Mutating an antibody Fv against an archaeal acylphosphatase

The target, an acylphosphatase from Archaea: MKRVHLFISGKVQGVYFRAFVKENAENMDVKGWVRNTDKGVEVLAEGTEENIEVLLKNCEEGSPTSLVENLEITEGKYTGEFNKFAILR

The starting Fv, numbered sequentially along its heavy (H:) and light (L:) chains: VH: QVQLQQPGAELVKPGTSMKLSCKASGYTFTDHAMHWVKQRPGQGLEWIGMINPESGETKYNENFKSKATLTVDKSSSTAYMQFSSLTSEDSAVYYCVRLDRYYDPSGRYEDYWGQGTTLTVSS VL: DIVLTQSPASLAVSLGQRATISCRASESLDLLRSSSMHWYQQKPGQPPKLLIFRASNLDSGIPVRFSGSGSRTDFTLTINPVEADDVATYYCHQHRFKRFTFGSGTKLEIK

Here is the predicted structure of the unmutated complex.
Amino acid sequence: MKRVHLFISGKVQGVYFRAFVKENAENMDVKGWVRNTDKGVEVLAEGTEENIEVLLKNCEEGSPTSLVENLEITEGKYTGEFNKFAILR
Amino acid sequence: QVQLQQPGAELVKPGTSMKLSCKASGYTFTDHAMHWVKQRPGQGLEWIGMINPESGETKYNENFKSKATLTVDKSSSTAYMQFSSLTSEDSAVYYCVRLDRYYDPSGRYEDYWGQGTTLTVSS
Amino acid sequence: DIVLTQSPASLAVSLGQRATISCRASESLDLLRSSSMHWYQQKPGQPPKLLIFRASNLDSGIPVRFSGSGSRTDFTLTINPVEADDVATYYCHQHRFKRFTFGSGTKLEIK
């Protein structure tokens, strides 16, 4: 099990990117949250290493209307604190 | 089956403008970015740029920003690259390239290349 | 942009021997466990053909005598044993954030 903290920048706000991330996370049984920030999108995710890797690849590709320009990844210790994947405000 | 169809050869004069085409079939055209790559005889591969067919947004290699304009026609599933003013340095093979999306949990990866258009700019 | 520095520019190898091609990226290509480095083979008059994706994964139909390794900034393509059909030019490639860059290519010949 892995925990990752992502900071994603580019054309990623106002383009349904958070919904894209949530859908991908749910399909792979990844828990956590996604939110908009001043500079882009922030994701905190927990799941198997394999499924987190797929989520990262999908975030890098982005949704059809987005244009991802950078993806910063910070690993952390798995906590198990999440029971779903949510969009935060 | 995914196919990217390009004309095999084009012969043009210096100083003209021209639009190269890449007709896509076998998939949903707007779901995948289209990339263009240049290869001069005996030289390596140079990325020209990409276009998002859904939004029309583009990214360019800085070396090609003043040379090439990428567009699409959604109704015909065709990507275009238009040259501003042709010179002999533009003589090359030009490829269109599509990559598959990474939604598959297996991590499978596929790309599709057109056969290339050989452009000859003769003086 | 991520610069890929490929070496050698040309390589002559006897049939049945090992060929080793190196590619160095100007910045890390790693996600967690995989690296966004890819290898292509190109024969004259043909478009490039994908051999290895994400550093070490063989594309469908590619013989196991091709292998890839490496991480972060340093990557290697190995052909072992080299066969006559392997005469081609080989390119390393990355396409993170939908910006393509390529190594300068390595021409493999049989000596």

All structures and outcomes here were computed from models of the binding interface, not measured.

Round 1 tried H:H32Y+L:R33K, and predicted affinity stayed about level, so the starting design remained the incumbent. Neither histidine nor tyrosine at H:32 kept up any contact with the target. L:R33 had formed a salt bridge with target E49. The lysine lost it, but still lay against E49 and kept the hydrogen bond from its backbone to target E53, which suggested that the salt bridge was dispensable.

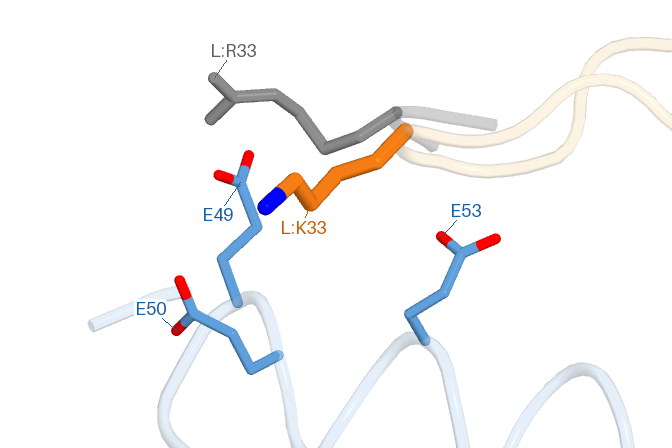
L:R33K beside target E49, E50 and E53, with the old side chain in gray, the new one in orange and target residues in blue. The close-ups each come from a single predicted structure, whose polar contacts are dashed; only those that persist from model to model count as bonds in the text.

In round 2, H:N52D+L:L32I made the Fv far less likely to bind, by the model. H:N52 had hydrogen-bonded to the backbone of target P64, and L:L32 had nestled among target V4, I52, L56 and E75. The variant could not be placed reliably, leaving no new contacts to read. Aspartate cannot donate a hydrogen bond as asparagine does, and isoleucine branches closer to the backbone than leucine, so either mutation might have been responsible.

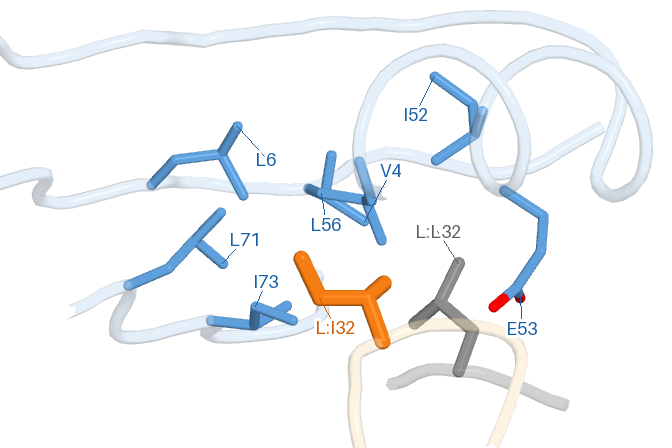
L:L32I, with the variant superposed on the earlier pose, among target V4, I52, E53, L56 and I73.

Round 3 brought H:Y103T+L:R54W, which came out ahead in the prediction and became the incumbent. L:R54 had held its positive charge close to target K57, whereas tryptophan lay against that lysine without the repulsion. H:T103 gave up the tyrosine's contact with target F20 and its backbone hydrogen bond to target N58, which it now only grazed. Relief of the charge clash seemed the likelier source of the gain, though the mutations were not separated.

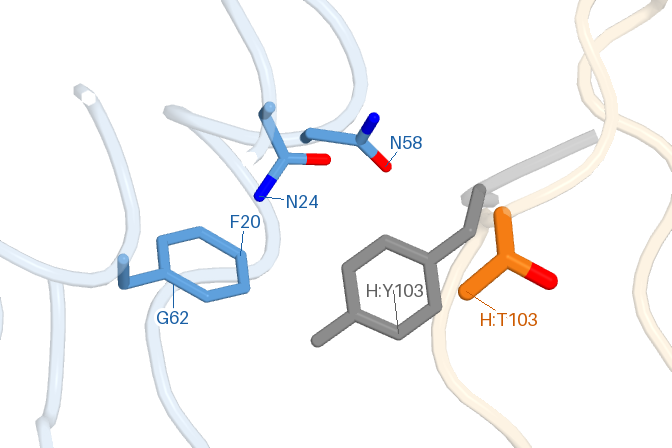
H:Y103T near target F20, N24, N58 and G62.

With H:P105R+L:S34R in round 4, predicted affinity fell sharply. L:S34 had hydrogen-bonded to target E53 through both backbone and hydroxyl, while H:P105 had brushed target V54 and K57. The model found no trustworthy arrangement for the new complex. Long, positive side chains near target K57 could have brought both crowding and repulsion, but that remained a guess.

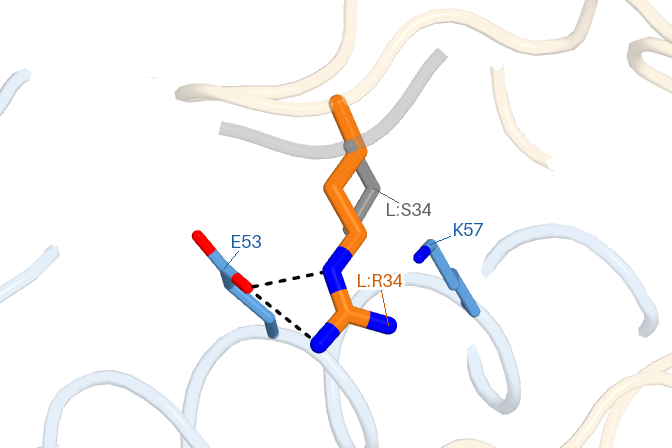
L:S34R with target E53 and K57.

Round 5 tested L:F97W alone, and the variant was predicted to bind worse. The phenylalanine had rested between target E60 and the strand from V68 to L71. Tryptophan touched the same residues, and the only contact lost was elsewhere, between H:E57 and target L67. The contacts did not really explain the result, though the larger ring may have fitted less comfortably.

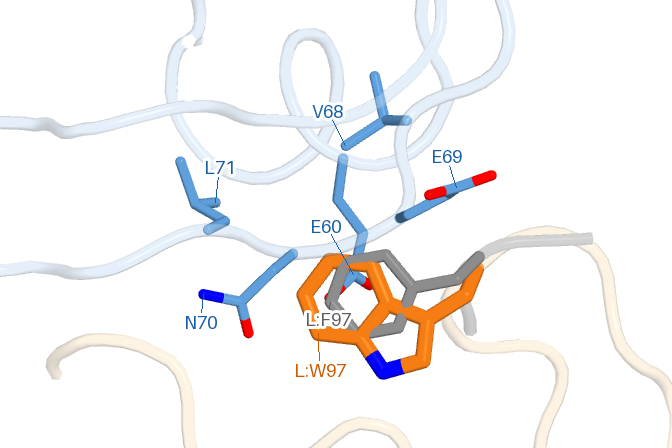
L:F97W against target E60 and V68 to L71.

H:D104P+L:S34A, in round 6, came out behind in the prediction. The proline reached target N27, where the aspartate had only skimmed target V54. The alanine lost the serine's hydrogen bonds to target E53, and neighbouring L:R33 no longer lay against target E49. Removing the hydroxyl plausibly loosened this part of CDR-L1, although a proline could also have constrained CDR-H3 unfavorably.

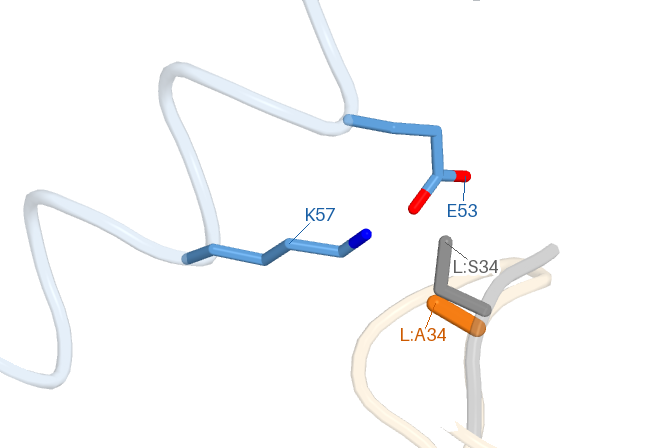
L:S34A next to target E53 and K57.

Round 7 combined L:R33E+L:S34T and was predicted to bind far worse. The glutamate found a salt bridge with target K2, but sat close to the negative charges of target E49 and E75, where arginine had paired with E49. The threonine made only glancing contact with target E53 and K57, without the serine's hydrogen bonds. Repulsion from this acidic patch probably unsettled the loop.

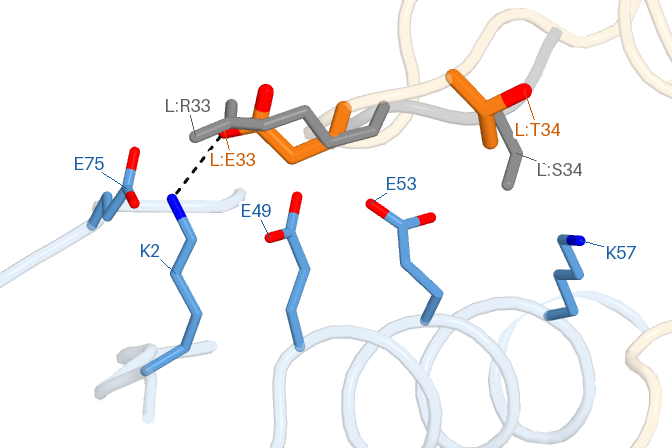
L:R33E+L:S34T among target K2, E49, E53, K57 and E75.

In round 8, H:M50W lowered predicted affinity. Methionine had scarcely reached target L67, and tryptophan made full contact with it, while H:R101 gained a salt bridge to target E61. Across the interface, L:L31 lost touch with target I73. These changes offered no clear explanation, though the bulky ring may have shifted the way the Fv sat.

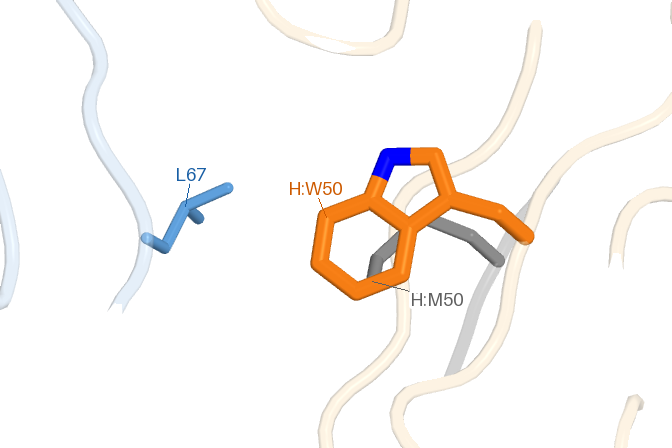
H:M50W beside target L67.

Round 9 tried L:R33Y+L:S34T, which the model judged less likely to bind. The tyrosine spread over target K2, E49, E53 and E75 and hydrogen-bonded to E75, at the price of the salt bridge to E49. This time the threonine kept the hydrogen bonds to target E53, so their loss in round 7 was not inevitable for threonine. H:E57 came away from target L67, but the local contacts looked sound and did not account for the decline.

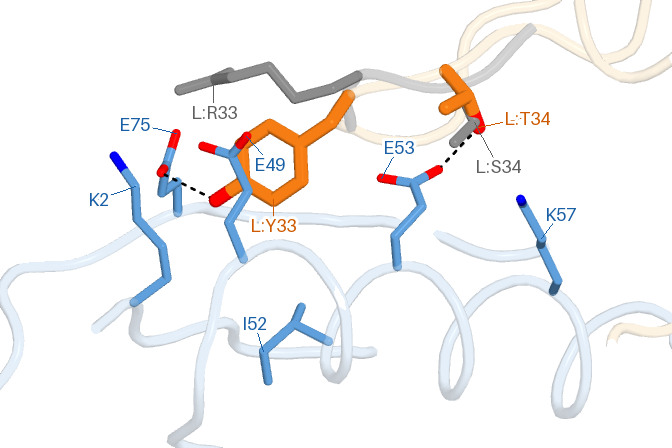
L:R33Y+L:S34T with target K2, E49, I52, E53, K57 and E75.

H:Y102F+L:R33F followed in round 10 and drew roughly even in the prediction, leaving the round 3 design as the incumbent. H:F102 lay against target K57 as the tyrosine had, and added a backbone hydrogen bond to target N58. L:F33 traded the salt bridge for broader contact with target K2, E49 and E53, keeping its backbone bond to E53. Again, a positive charge at L:33 appeared optional.

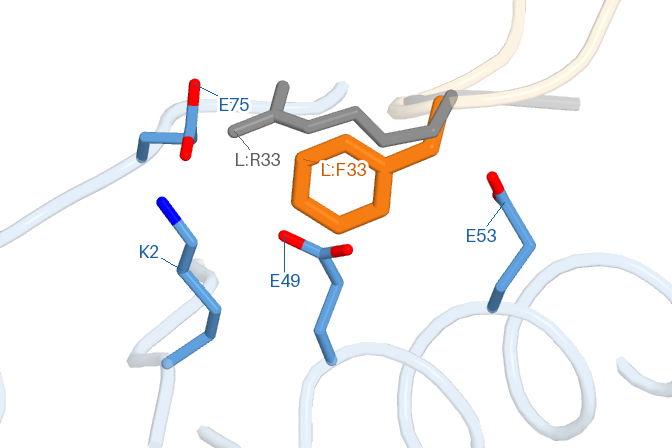
L:R33F near target K2, E49, E53 and E75.

Round 11 introduced H:E57G+L:F97S, and predicted affinity fell. Glycine gave up the glutamate's salt bridge with target K11 and its contact with target L67. The serine hydrogen-bonded to target E60 and still touched E69, but no longer covered V68, N70 or L71. Both mutations stripped away contact surface, and new interactions nearby, including a hydrogen bond from L:R96 to the backbone of target L71, apparently did not compensate.

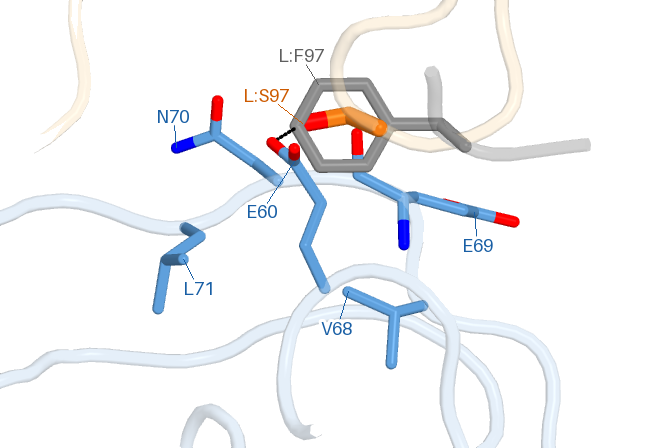
L:F97S facing target E60 and V68 to L71.

In round 12, H:E57I+L:S34R came out far behind in the prediction. The isoleucine lost the salt bridge to target K11 and only brushed T65 and L67. The arginine formed a salt bridge with target E53, but without the serine's backbone and hydroxyl hydrogen bonds. Since round 4 had also included L:S34R, suspicion fell on the arginine's size, although it was never tested alone.

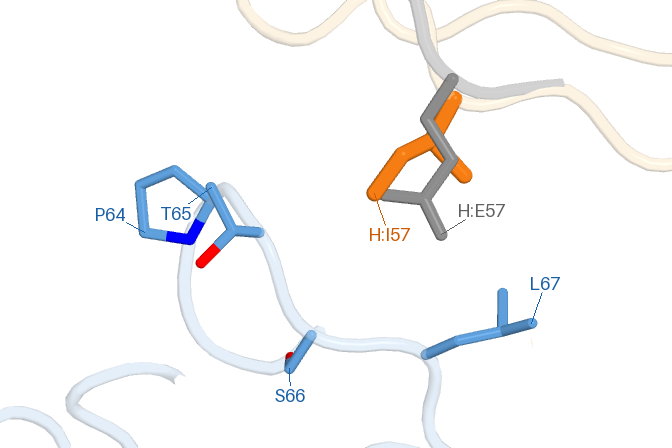
H:E57I, with the old binder superposed on the new pose, beside target P64 to L67.

Round 13 made the single mutation H:A33P, which was predicted to bind better and was carried into the incumbent. Alanine had made no lasting contact, and proline just reached target E61. H:R101 also settled against E61, and L:F97 gained a backbone hydrogen bond to target E60, while L:L31 left target I73. With so little direct contact, the proline may have acted by stiffening CDR-H1 and positioning its neighbours.

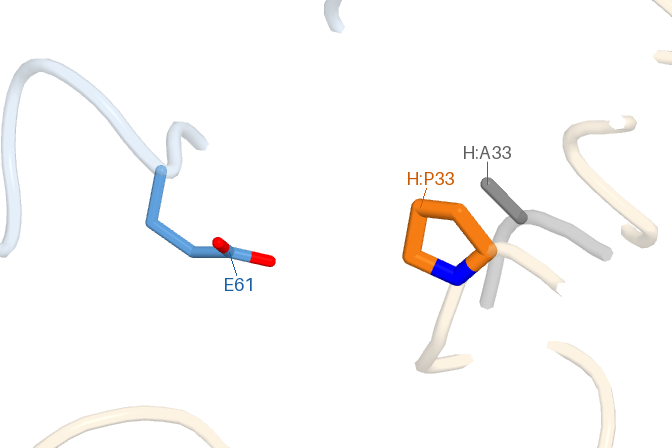
H:A33P next to target E61.

With H:N52K+H:E57L in round 14, predicted affinity rose, and this design took over as the incumbent. Where asparagine had bonded to the backbone of target P64, the lysine reached the backbone of E61, S63 and S66, a good setting for an ammonium group that can donate to exposed carbonyls. The leucine exchanged a salt bridge with target K11 for close contact with K11, S66 and L67. H:K59 also gained a hydrogen bond to the backbone of target V68. CDR-H2 seemed better seated overall, but the credit could not be divided.

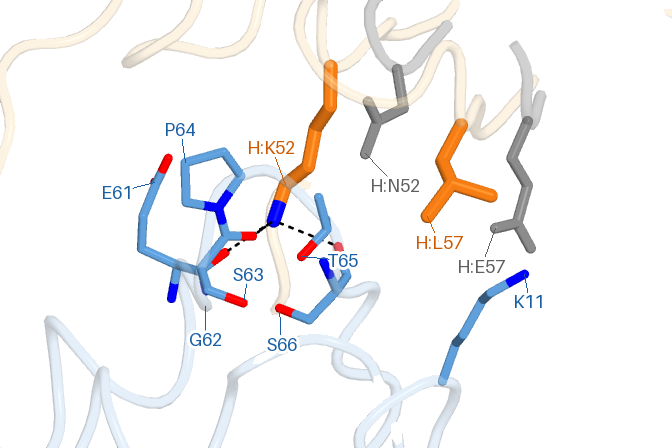
H:N52K+H:E57L with target K11 and E61 to S66.

Round 15 tested H:Y102F+L:W54R, and the Fv became less likely to bind, by the model. H:F102 stayed against target K57 and picked up V54, but lost the tyrosine's contact and backbone hydrogen bond with N58. The restored arginine again put positive charge beside target K57. Because H:Y102F had been tolerated in round 10, albeit in another background, the returning repulsion was the likelier cause.

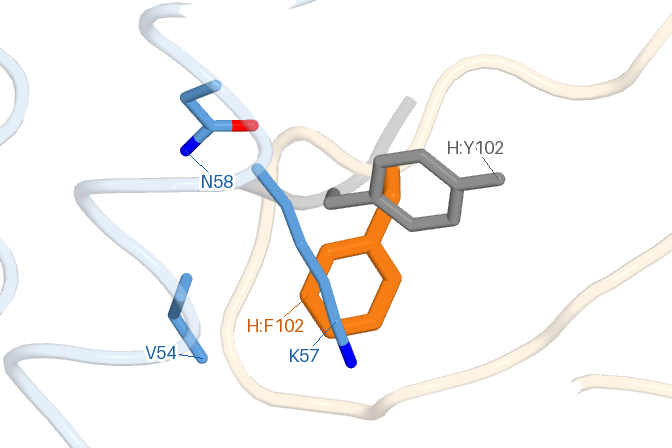
H:Y102F among target V54, K57 and N58.

H:S55V+L:R33Q, in round 16, left predicted affinity essentially unchanged and was not adopted. Valine kept the serine's contact with target T65 but not its hydrogen bond to the backbone of P64. Glutamine replaced the salt bridge to target E49 with a hydrogen bond and preserved the backbone bond to target E53. A neutral residue once more seemed adequate at L:33.

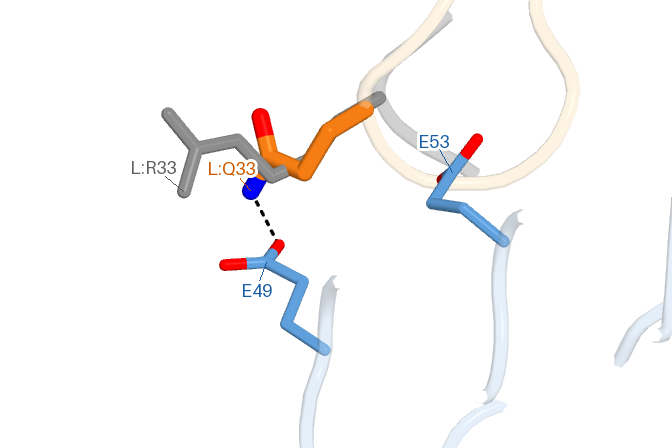
L:R33Q beside target E49 and E53.

Round 17 tried H:P105M+L:S34D, which was predicted to bind about as well as the incumbent and did not replace it. Methionine touched target M28, as proline had. The aspartate kept the backbone bond to target E53 but lost the hydroxyl's hydrogen bonds to E53 and K57. It formed a salt bridge with K57 while sitting near the like charge of E53, so attraction and repulsion may have cancelled.

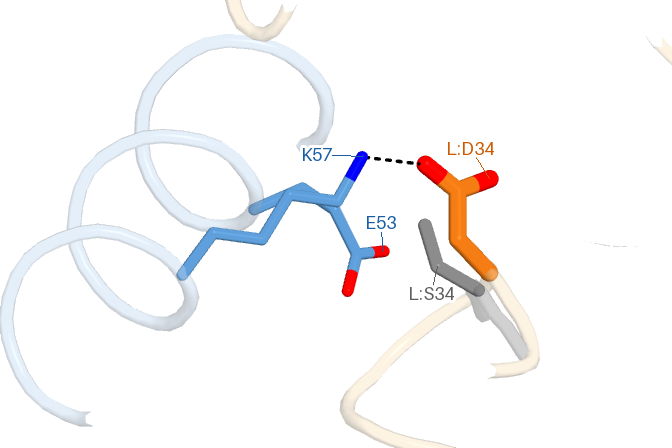
L:S34D with target E53 and K57.

In round 18, H:T103V+L:F97M came out behind in the prediction. Valine, like threonine before it, hardly met the target. Methionine reached the same target residues as the phenylalanine, E60 and V68 to L71. Elsewhere, H:L57 lost target L67 and L:L31 regained target I73. The contacts left the cause unclear, but a flexible chain may have been a poor substitute for a flat, rigid ring.

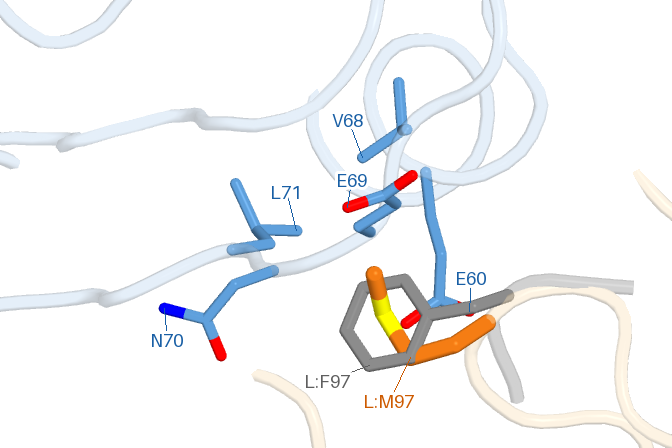
L:F97M against target E60 and V68 to L71.

The best design overall was that of round 14, which carried H:A33P+H:N52K+H:E57L+H:Y103T+L:R54W. It was predicted to bind far better than the starting Fv, and its interface was modelled with confidence.

Its sequence: VH: QVQLQQPGAELVKPGTSMKLSCKASGYTFTDHPMHWVKQRPGQGLEWIGMIKPESGLTKYNENFKSKATLTVDKSSSTAYMQFSSLTSEDSAVYYCVRLDRYTDPSGRYEDYWGQGTTLTVSS VL: DIVLTQSPASLAVSLGQRATISCRASESLDLLRSSSMHWYQQKPGQPPKLLIFWASNLDSGIPVRFSGSGSRTDFTLTINPVEADDVATYYCHQHRFKRFTFGSGTKLEIK

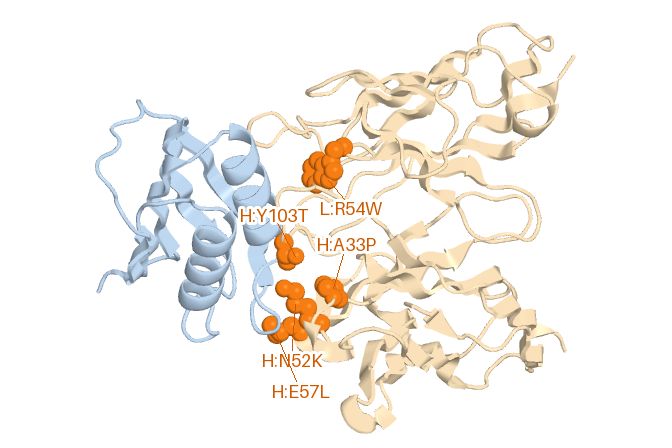
The whole final complex, with the target in pale blue, the binder in pale orange and side chains that differ from the start as orange spheres.

On the heavy chain, the predictions favored proline at H:33, beside target E61, the only gain traced to a single mutation. They also favored, as a pair, lysine at H:52 to bond with the target backbone between E61 and S66, and leucine at H:57 to lie against target K11, S66 and L67. An aromatic ring at H:102 covered target K57, while tryptophan at H:50 was disfavored despite its added contact.

On the light chain, they favored phenylalanine at L:97 against target E60 and the V68 to L71 strand, since designs with a larger, smaller or more flexible residue there all fell behind. Beside target K57, the preferred designs had tryptophan rather than arginine at L:54. The best design also kept its leucines at L:31 and L:32, near target L56 and V4, and the salt bridges from L:R96 and L:K98 to target E60 and E61, though none of these was probed alone. Target E53 was held by the backbone of L:32 to L:34, with serine the safest choice at L:34, aspartate apparently tolerated there, and lysine, glutamine or phenylalanine acceptable in place of L:R33. Judging from paired mutations, the things most worth avoiding were arginine at L:34, glutamate at L:33 and the combination H:N52D+L:L32I.